The target was a bacterial BolA family transcriptional regulator: MESVEEKIAKILRSRFNPVQLVIYDESHMHAGHAGAPSGGESHFRVTIRAQEFSGLNRLERQRAIHEALDELLQGPIHALSITASAPGES

The starting nanobody, numbered sequentially along its chain: QVQLVESGGGLVQAGGSLRLSCAASGIISSLNGMGWYRQAPGKERELVAGIDLRNGETYYADSVKGRFTISRDNAKNTVYLQMNSLKPEDTAVYYCAAWERGSARPNYWGQGTQVTVSS

The two are predicted to dock like this:
């Protein structure tokens, strides 16, 4: 069975063909409280660099990424933090 | 083909409000987003607000967050931009824009409507 993280990676690679893609699962890591063991892949941080983002501002990049991940955002993902850049940006 | 027609621009005093409308017609089934750009004289065109047509998610530029509200009426294929607490800096031509599914850049643009905010 494919994890939520693996699904995010597959979608973003297919849609954007990024030169850099890092996905970090931040679910419950900052809560400090343990109940049942977490299987909750619900909070993610994504760093993505892709040529298609050239000429797009931050808001336009966010829109494109949210469109690509729509099904996951309507389901398992509760929060998504995005850092998106084009090649040649700092 | 999609056509976008804006209305609602005009002259208003600072602190006032305006409501822009954008009606979409034609083959609109492929659209996943609509929104508003603006371009002030000598400045680049910038996205100020957008809405996802599938799930209703809204997006705002930091410069307008809390003052502008984008909404839609699915029955009329129309999006609106409610602009409150207007500032002279909001003076620009406002363009309606639409995205087809899977496109990062708008595929369709309206002709633009002038908004002028006097001090």

All structures and binding effects were predicted from modelled interfaces, not measured.

Trial 1 was p.Tyr59Met + p.Gly102Lys + p.Ala104Lys. The binder's Tyr59, in CDR2, lay against target Leu59, Arg63 and His66. In CDR3, the Gly102 backbone hydrogen-bonded to target Arg15 and Glu67, and Ala104 touched target Glu52. Predicted recognition of the target was far poorer than for the starting design, which remained the current lead. The variant could not be placed reliably, so no single edit could be blamed.

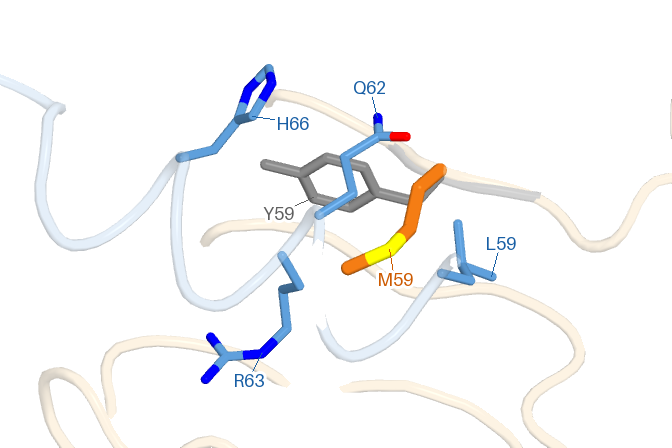
The p.Tyr59Met edit is overlaid on the earlier pose near Leu59, Arg63 and His66, with the old side chain gray, the new one orange and target residues blue. Dashes in these pictures mark polar contacts in a single prediction; only those that persist from model to model count as bonds in the text.

Trial 2, p.Ala104Leu, enlarged only the side chain beside target Glu52. Judged against the current lead, the modelled hold was much looser. No dependable pose emerged; in this background, the extra bulk may have disturbed how CDR3 sat.

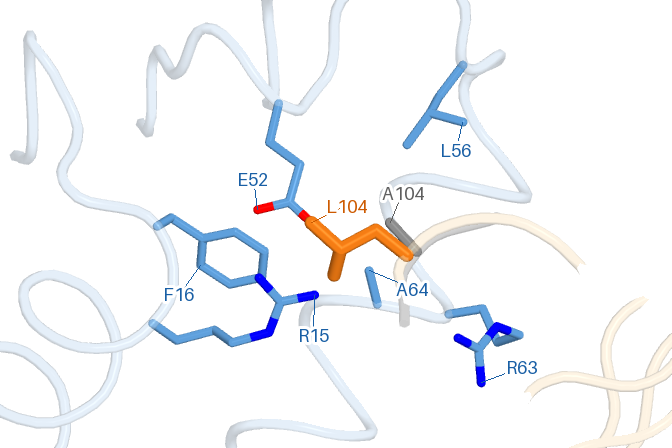
Target Glu52, Leu56 and Arg63 surround p.Ala104Leu, overlaid on the earlier pose.

Trial 3 combined p.Gly102Tyr + p.Ser103Pro + p.Arg105Tyr. Next to Gly102, the Ser103 backbone bonded to target Arg63, while Arg105 bonded to the backbone of target Ser54 and rested on Leu56. The predicted result was a large loss in affinity, with no settled binding mode. Proline restricts the backbone and may have distorted this bonded stretch, though it was not tested alone.

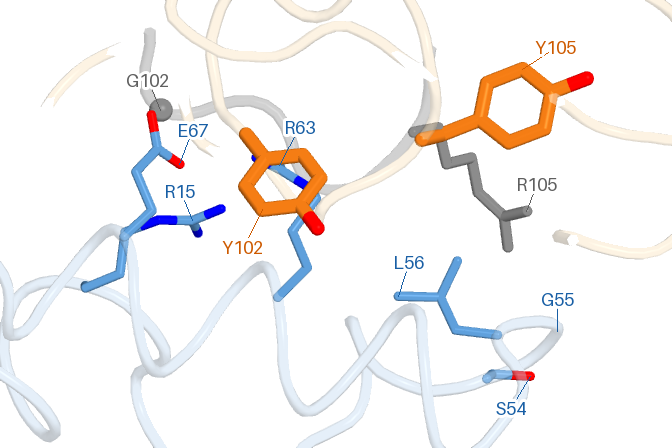
The p.Gly102Tyr and p.Arg105Tyr edits are overlaid on the earlier pose by target Arg15, Leu56 and Glu67.

Trial 4 was p.Glu57Phe + p.Trp99Gly + p.Ala104Leu. Glu57 in CDR2 hydrogen-bonded to target His66, Trp99 in CDR3 leaned on target Arg63, and Ala104 met Glu52. The computed effect on affinity was strongly detrimental, and the pose was uncertain. Removing the indole ring plausibly hurt, but the leucine edit had already been costly by itself.

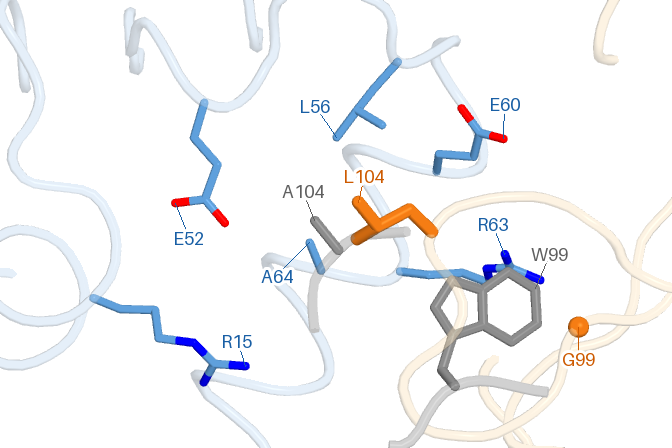
Target Glu52, Leu56 and Arg63 are shown with p.Trp99Gly and p.Ala104Leu.

Trial 5, p.Asn55Asp + p.Trp99Asp + p.Arg105Thr, replaced CDR2's Asn55, which bonded to target Asp70 and touched Gln74, along with the residues covering target Arg63 and Leu56. Predicted binding fell sharply, and no trustworthy complex formed. The new Asp55 may have repelled target Asp70, and both CDR3 edits removed packing surface.

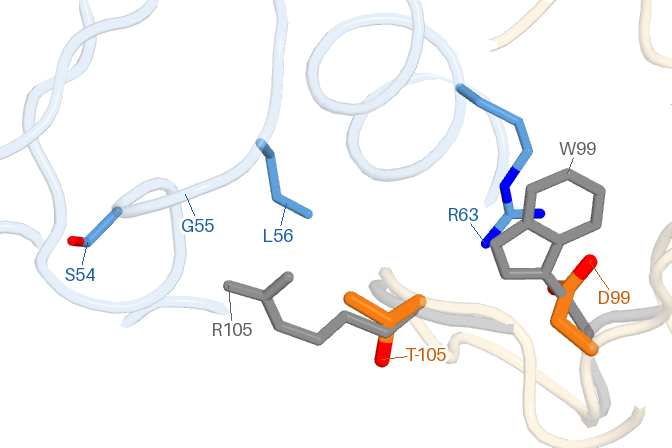
The p.Trp99Asp and p.Arg105Thr edits are overlaid on the earlier pose near target Ser54, Leu56 and Arg63.

Trial 6 changed CDR2 with p.Arg54Lys + p.Asn55Arg + p.Tyr59Asn. Arg54 formed a salt bridge with target Asp70 and bonded to the Glu67 backbone; Asn55 also engaged Asp70, and Tyr59 covered the helix around target His66. Modelled recognition was much poorer, with the placement unresolved. Loss of the tyrosine ring was one possible cause.

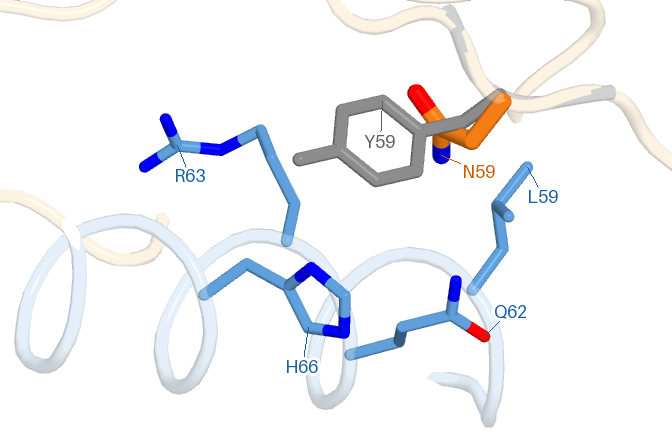
Target Leu59, Gln62, Arg63 and His66 flank p.Tyr59Asn, overlaid on the earlier pose.

Trial 7 was p.Arg101Gly + p.Ser103Arg + p.Ala104Phe, at CDR3 residues that respectively grazed target Glu67, bonded to Arg63 and touched Glu52. The predicted hold was far looser than the current lead's. No reliable pose was found, though crowding, or a new arginine beside target Arg63, might have contributed.

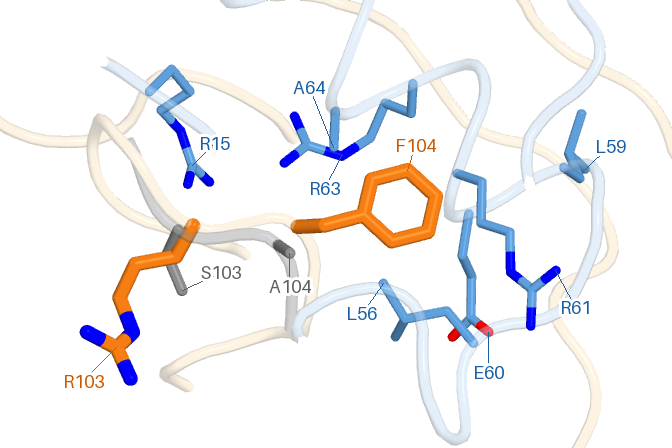
The p.Ser103Arg and p.Ala104Phe edits are overlaid on the earlier pose by target Arg15, Leu56 and Arg63.

Trial 8, p.Ala104Thr, put a small polar side chain at the contact with target Glu52. A large loss in affinity was predicted, again without a dependable pose. Threonine branches close to the backbone, which may have suited this tight spot poorly. The starting design was still the current lead.

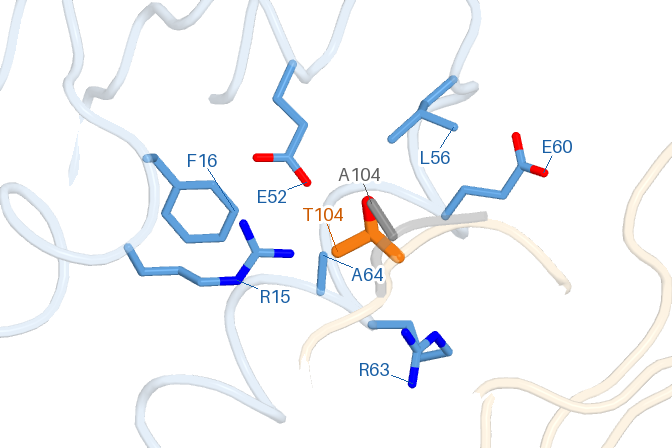
Target Glu52, Leu56 and Ala64 surround p.Ala104Thr, overlaid on the earlier pose.

Trial 9 combined p.Gly33Phe + p.Ser103Ala + p.Ala104Leu. Gly33 in CDR1 had no lasting target contact, Ser103 bonded through its backbone to target Arg63, and Ala104 touched Glu52. The computed effect on affinity was beneficial, and this variant became the current lead. Phe33 packed against target Arg63, Ala103 kept the backbone bond, and Leu104 reached Leu56 as well as Glu52. The binder's Tyr59 gained a hydrogen bond to target His66, while Arg54 lost its packing against Asp70. Since leucine alone had been harmful, its fit apparently depended on one or both companion edits.

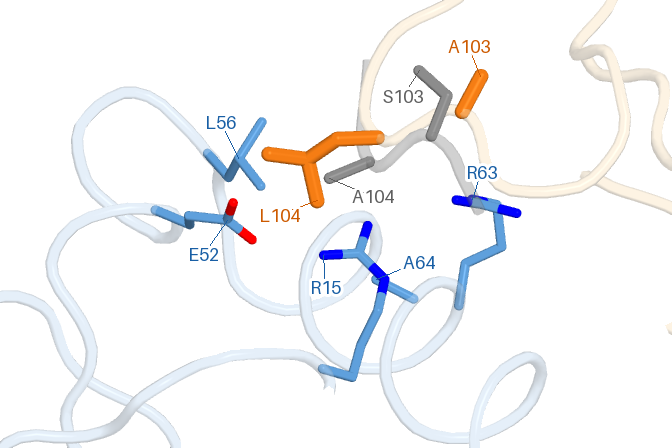
The p.Ser103Ala and p.Ala104Leu edits are shown with target Glu52, Leu56 and Arg63.

Trial 10 was p.Asn32Leu + p.Trp99Leu + p.Leu104Val. Asn32 in CDR1 hydrogen-bonded to target Glu67, Trp99 lay on Arg63, and Leu104 spanned Glu52 and Leu56. Predicted binding dropped steeply, leaving no credible pose. Leucine cannot make asparagine's side-chain bond, and the two smaller residues probably filled their sites less well.

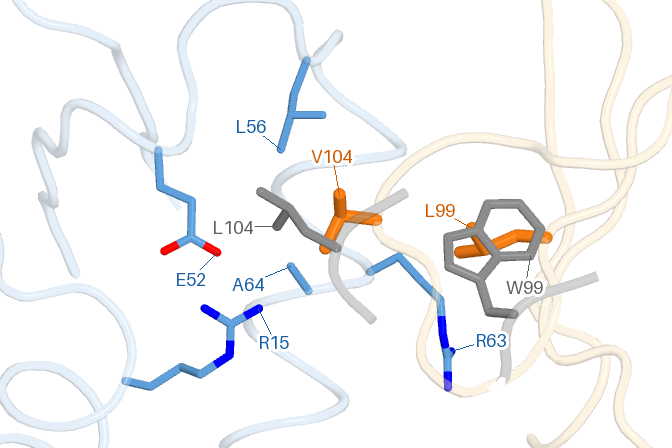
Target Glu52, Leu56 and Arg63 are shown with p.Trp99Leu and p.Leu104Val.

Trial 11, p.Phe33Arg, replaced only the ring resting on target Arg63. Modelled recognition was far poorer, and the binder could not be placed with confidence. A positive charge beside another arginine likely introduced repulsion where the ring had offered a flat packing surface.

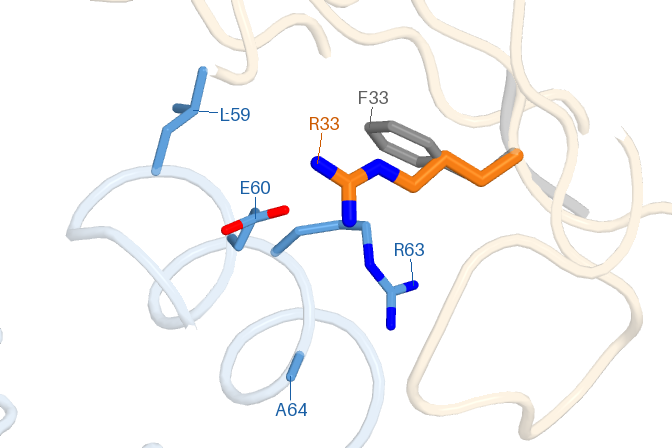
The p.Phe33Arg edit is overlaid on the earlier pose near target Glu60 and Arg63.

Trial 12 was p.Asn32Pro + p.Tyr59His + p.Trp99Asp. Asn32 bonded to target Glu67 and Trp99 covered Arg63, while Tyr59 touched target Leu59, Gln62 and His66, also bonding to the last. Against the current lead, the predicted hold was much looser. With no settled pose and three contact residues changed together, the cause could not be isolated.

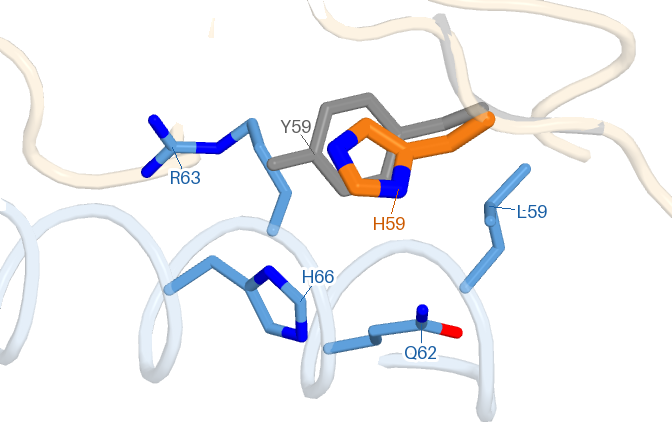
Target Leu59, Gln62 and His66 flank p.Tyr59His, overlaid on the earlier pose.

Trial 13 combined p.Asn55Lys + p.Arg101Asn + p.Arg105Lys. Asn55 by then only brushed target Asp70 and Gln74, Arg101 grazed Glu67, and Arg105 engaged Ser54 and Leu56. A loss in affinity was predicted. Lys55 formed a salt bridge with target Asp70, and Asn101 still grazed Glu67. Lys105 stayed on Leu56 but lost the bond to the Ser54 backbone, which may have outweighed the new charge pair.

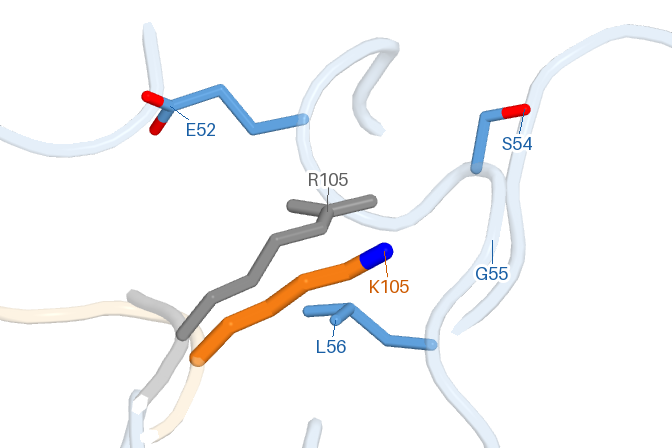
The p.Arg105Lys edit is shown with target Ser54, Gly55 and Leu56.

Trial 14 was p.Arg54Lys + p.Gly102Tyr + p.Arg105Val. Arg54 paired with target Asp70, the Gly102 backbone bonded to Arg15 and Glu67, and Arg105 held Ser54 and Leu56. The expected effect on affinity was detrimental. Tyr102 kept both backbone bonds and added packing on Glu67, but Lys54 had no stable contact and Tyr59 lost its bond to target His66. Val105 gave up Ser54 and scarcely reached Leu56, again suggesting that arginine's length and bonding mattered there.

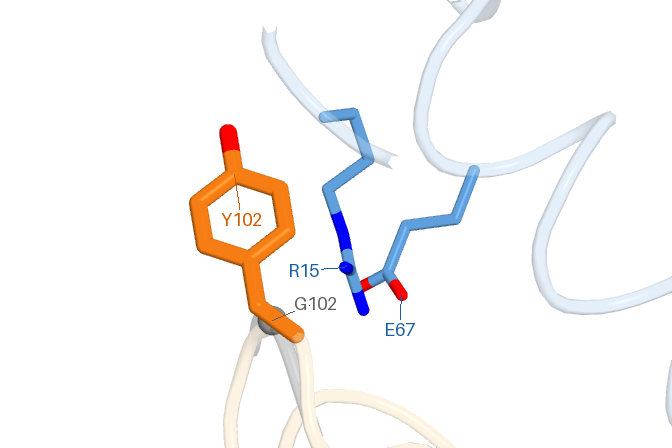
Target Arg15 and Glu67 are shown with p.Gly102Tyr.

Trial 15, p.Asp52Asn, changed a CDR2 acid lying close to target Asp70. Predicted binding rose, and the variant became the current lead. Asn52 made only glancing contact with Asp70, so the gain probably came from removing repulsion while keeping the side chain's shape.

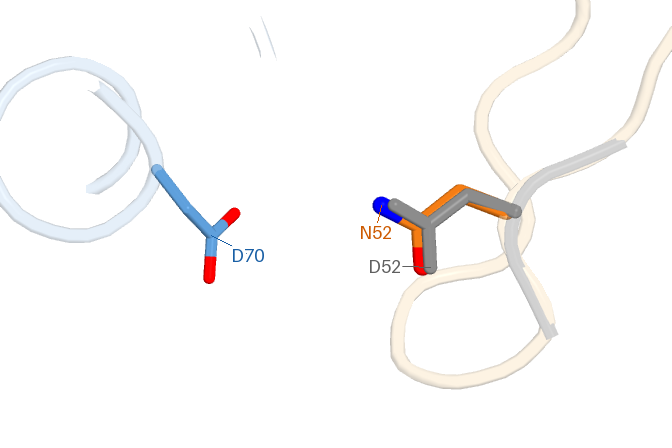
The p.Asp52Asn edit is shown beside target Asp70.

Trial 16 was p.Arg54Gln + p.Trp99Ser + p.Gly102Ala, at residues engaging target Asp70, Arg63, and Arg15 with Glu67, respectively. Computed recognition was far poorer, with no reliable pose. Position 102 had accommodated tyrosine with its bonds intact, so losing the tryptophan seemed a likelier cause than the added methyl group.

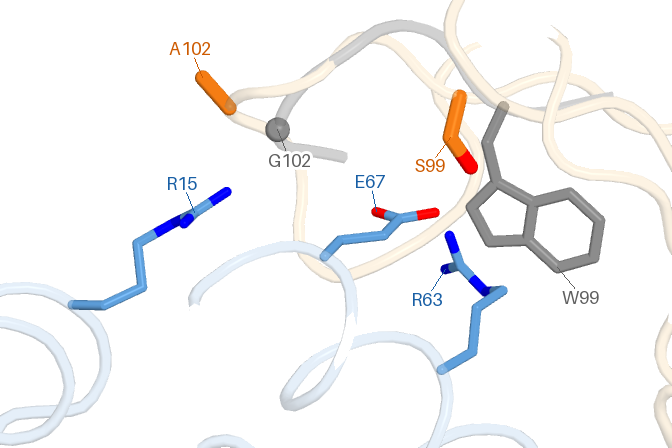
Target Arg15, Arg63 and Glu67 are shown with p.Trp99Ser and p.Gly102Ala.

Trial 17 combined p.Arg54Lys + p.Glu57Tyr + p.Glu100Arg. Arg54 paired with target Asp70, Glu57 no longer had a stable contact, and Glu100 in CDR3 grazed target Glu67. The predicted hold was firmer than the current lead's, and all three edits were kept. Neither Lys54 nor Tyr57 made lasting contact, and Arg100 only brushed Glu67. However, Arg101 now packed on target Glu67 and formed a salt bridge with Asp70, while Asn55 settled against Gln74. Removing two acids and adding a base may have suited this acidic patch, though no edit could be credited alone.

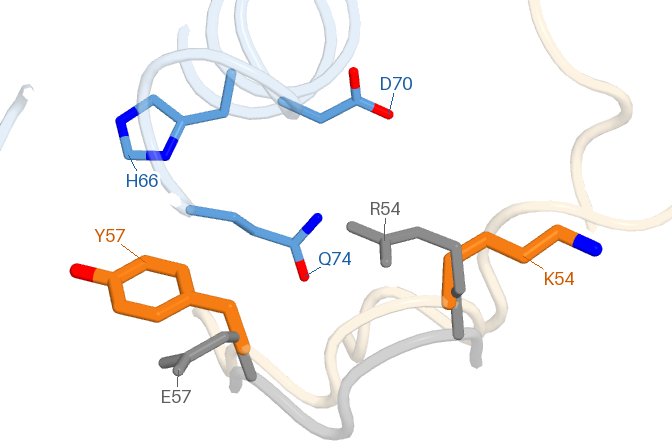
The p.Arg54Lys and p.Glu57Tyr edits are shown with target His66, Asp70 and Gln74.

That variant was the best overall, with a confidently modelled interface and far better predicted binding than the start. It carried p.Gly33Phe + p.Asp52Asn + p.Arg54Lys + p.Glu57Tyr + p.Glu100Arg + p.Ser103Ala + p.Ala104Leu.

Its sequence was: QVQLVESGGGLVQAGGSLRLSCAASGIISSLNFMGWYRQAPGKERELVAGINLKNGYTYYADSVKGRFTISRDNAKNTVYLQMNSLKPEDTAVYYCAAWRRGALRPNYWGQGTQVTVSS

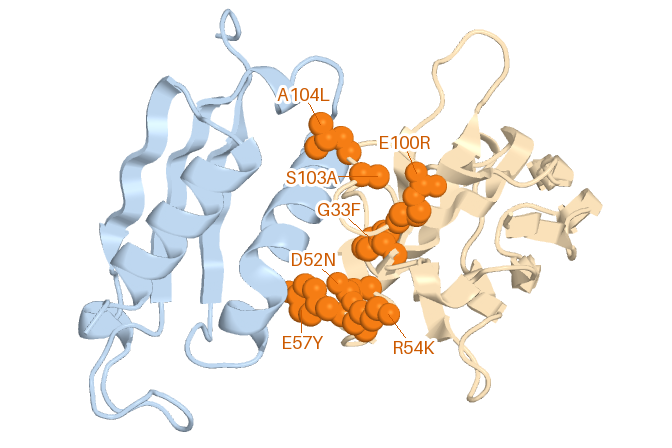
The final complex shows the target in pale blue and the binder in pale orange, with side chains that differ from the start as orange spheres.

The predictions favored aromatic packing on the target's central helix: binder Phe33 and Trp99 against Arg63, and Tyr59 against Gln62 and His66. Every variant replacing Trp99 or Tyr59 fared far worse, although each carried other edits. In CDR3, they favored backbone bonds from positions 102 and 103 to target Arg15, Glu67 and Arg63, and Arg105 reaching Ser54 and Leu56. Leu104 suited target Glu52 and Leu56, but helped only as part of the set with Phe33 and Ala103. The unedited framework also made contacts, with Tyr37 and Leu47 meeting target Glu60 and Leu59, and Asp62 pairing with Arg58.

Around target Glu67 and Asp70, the predictions favored neutral polar or basic partners, such as binder Asn32, Asn52 and Arg101, although an extra salt bridge did not guarantee a gain. They argued against an acid facing Asp70, an arginine at binder position 33, threonine at 104, and shortening the side chains at 99 and 105.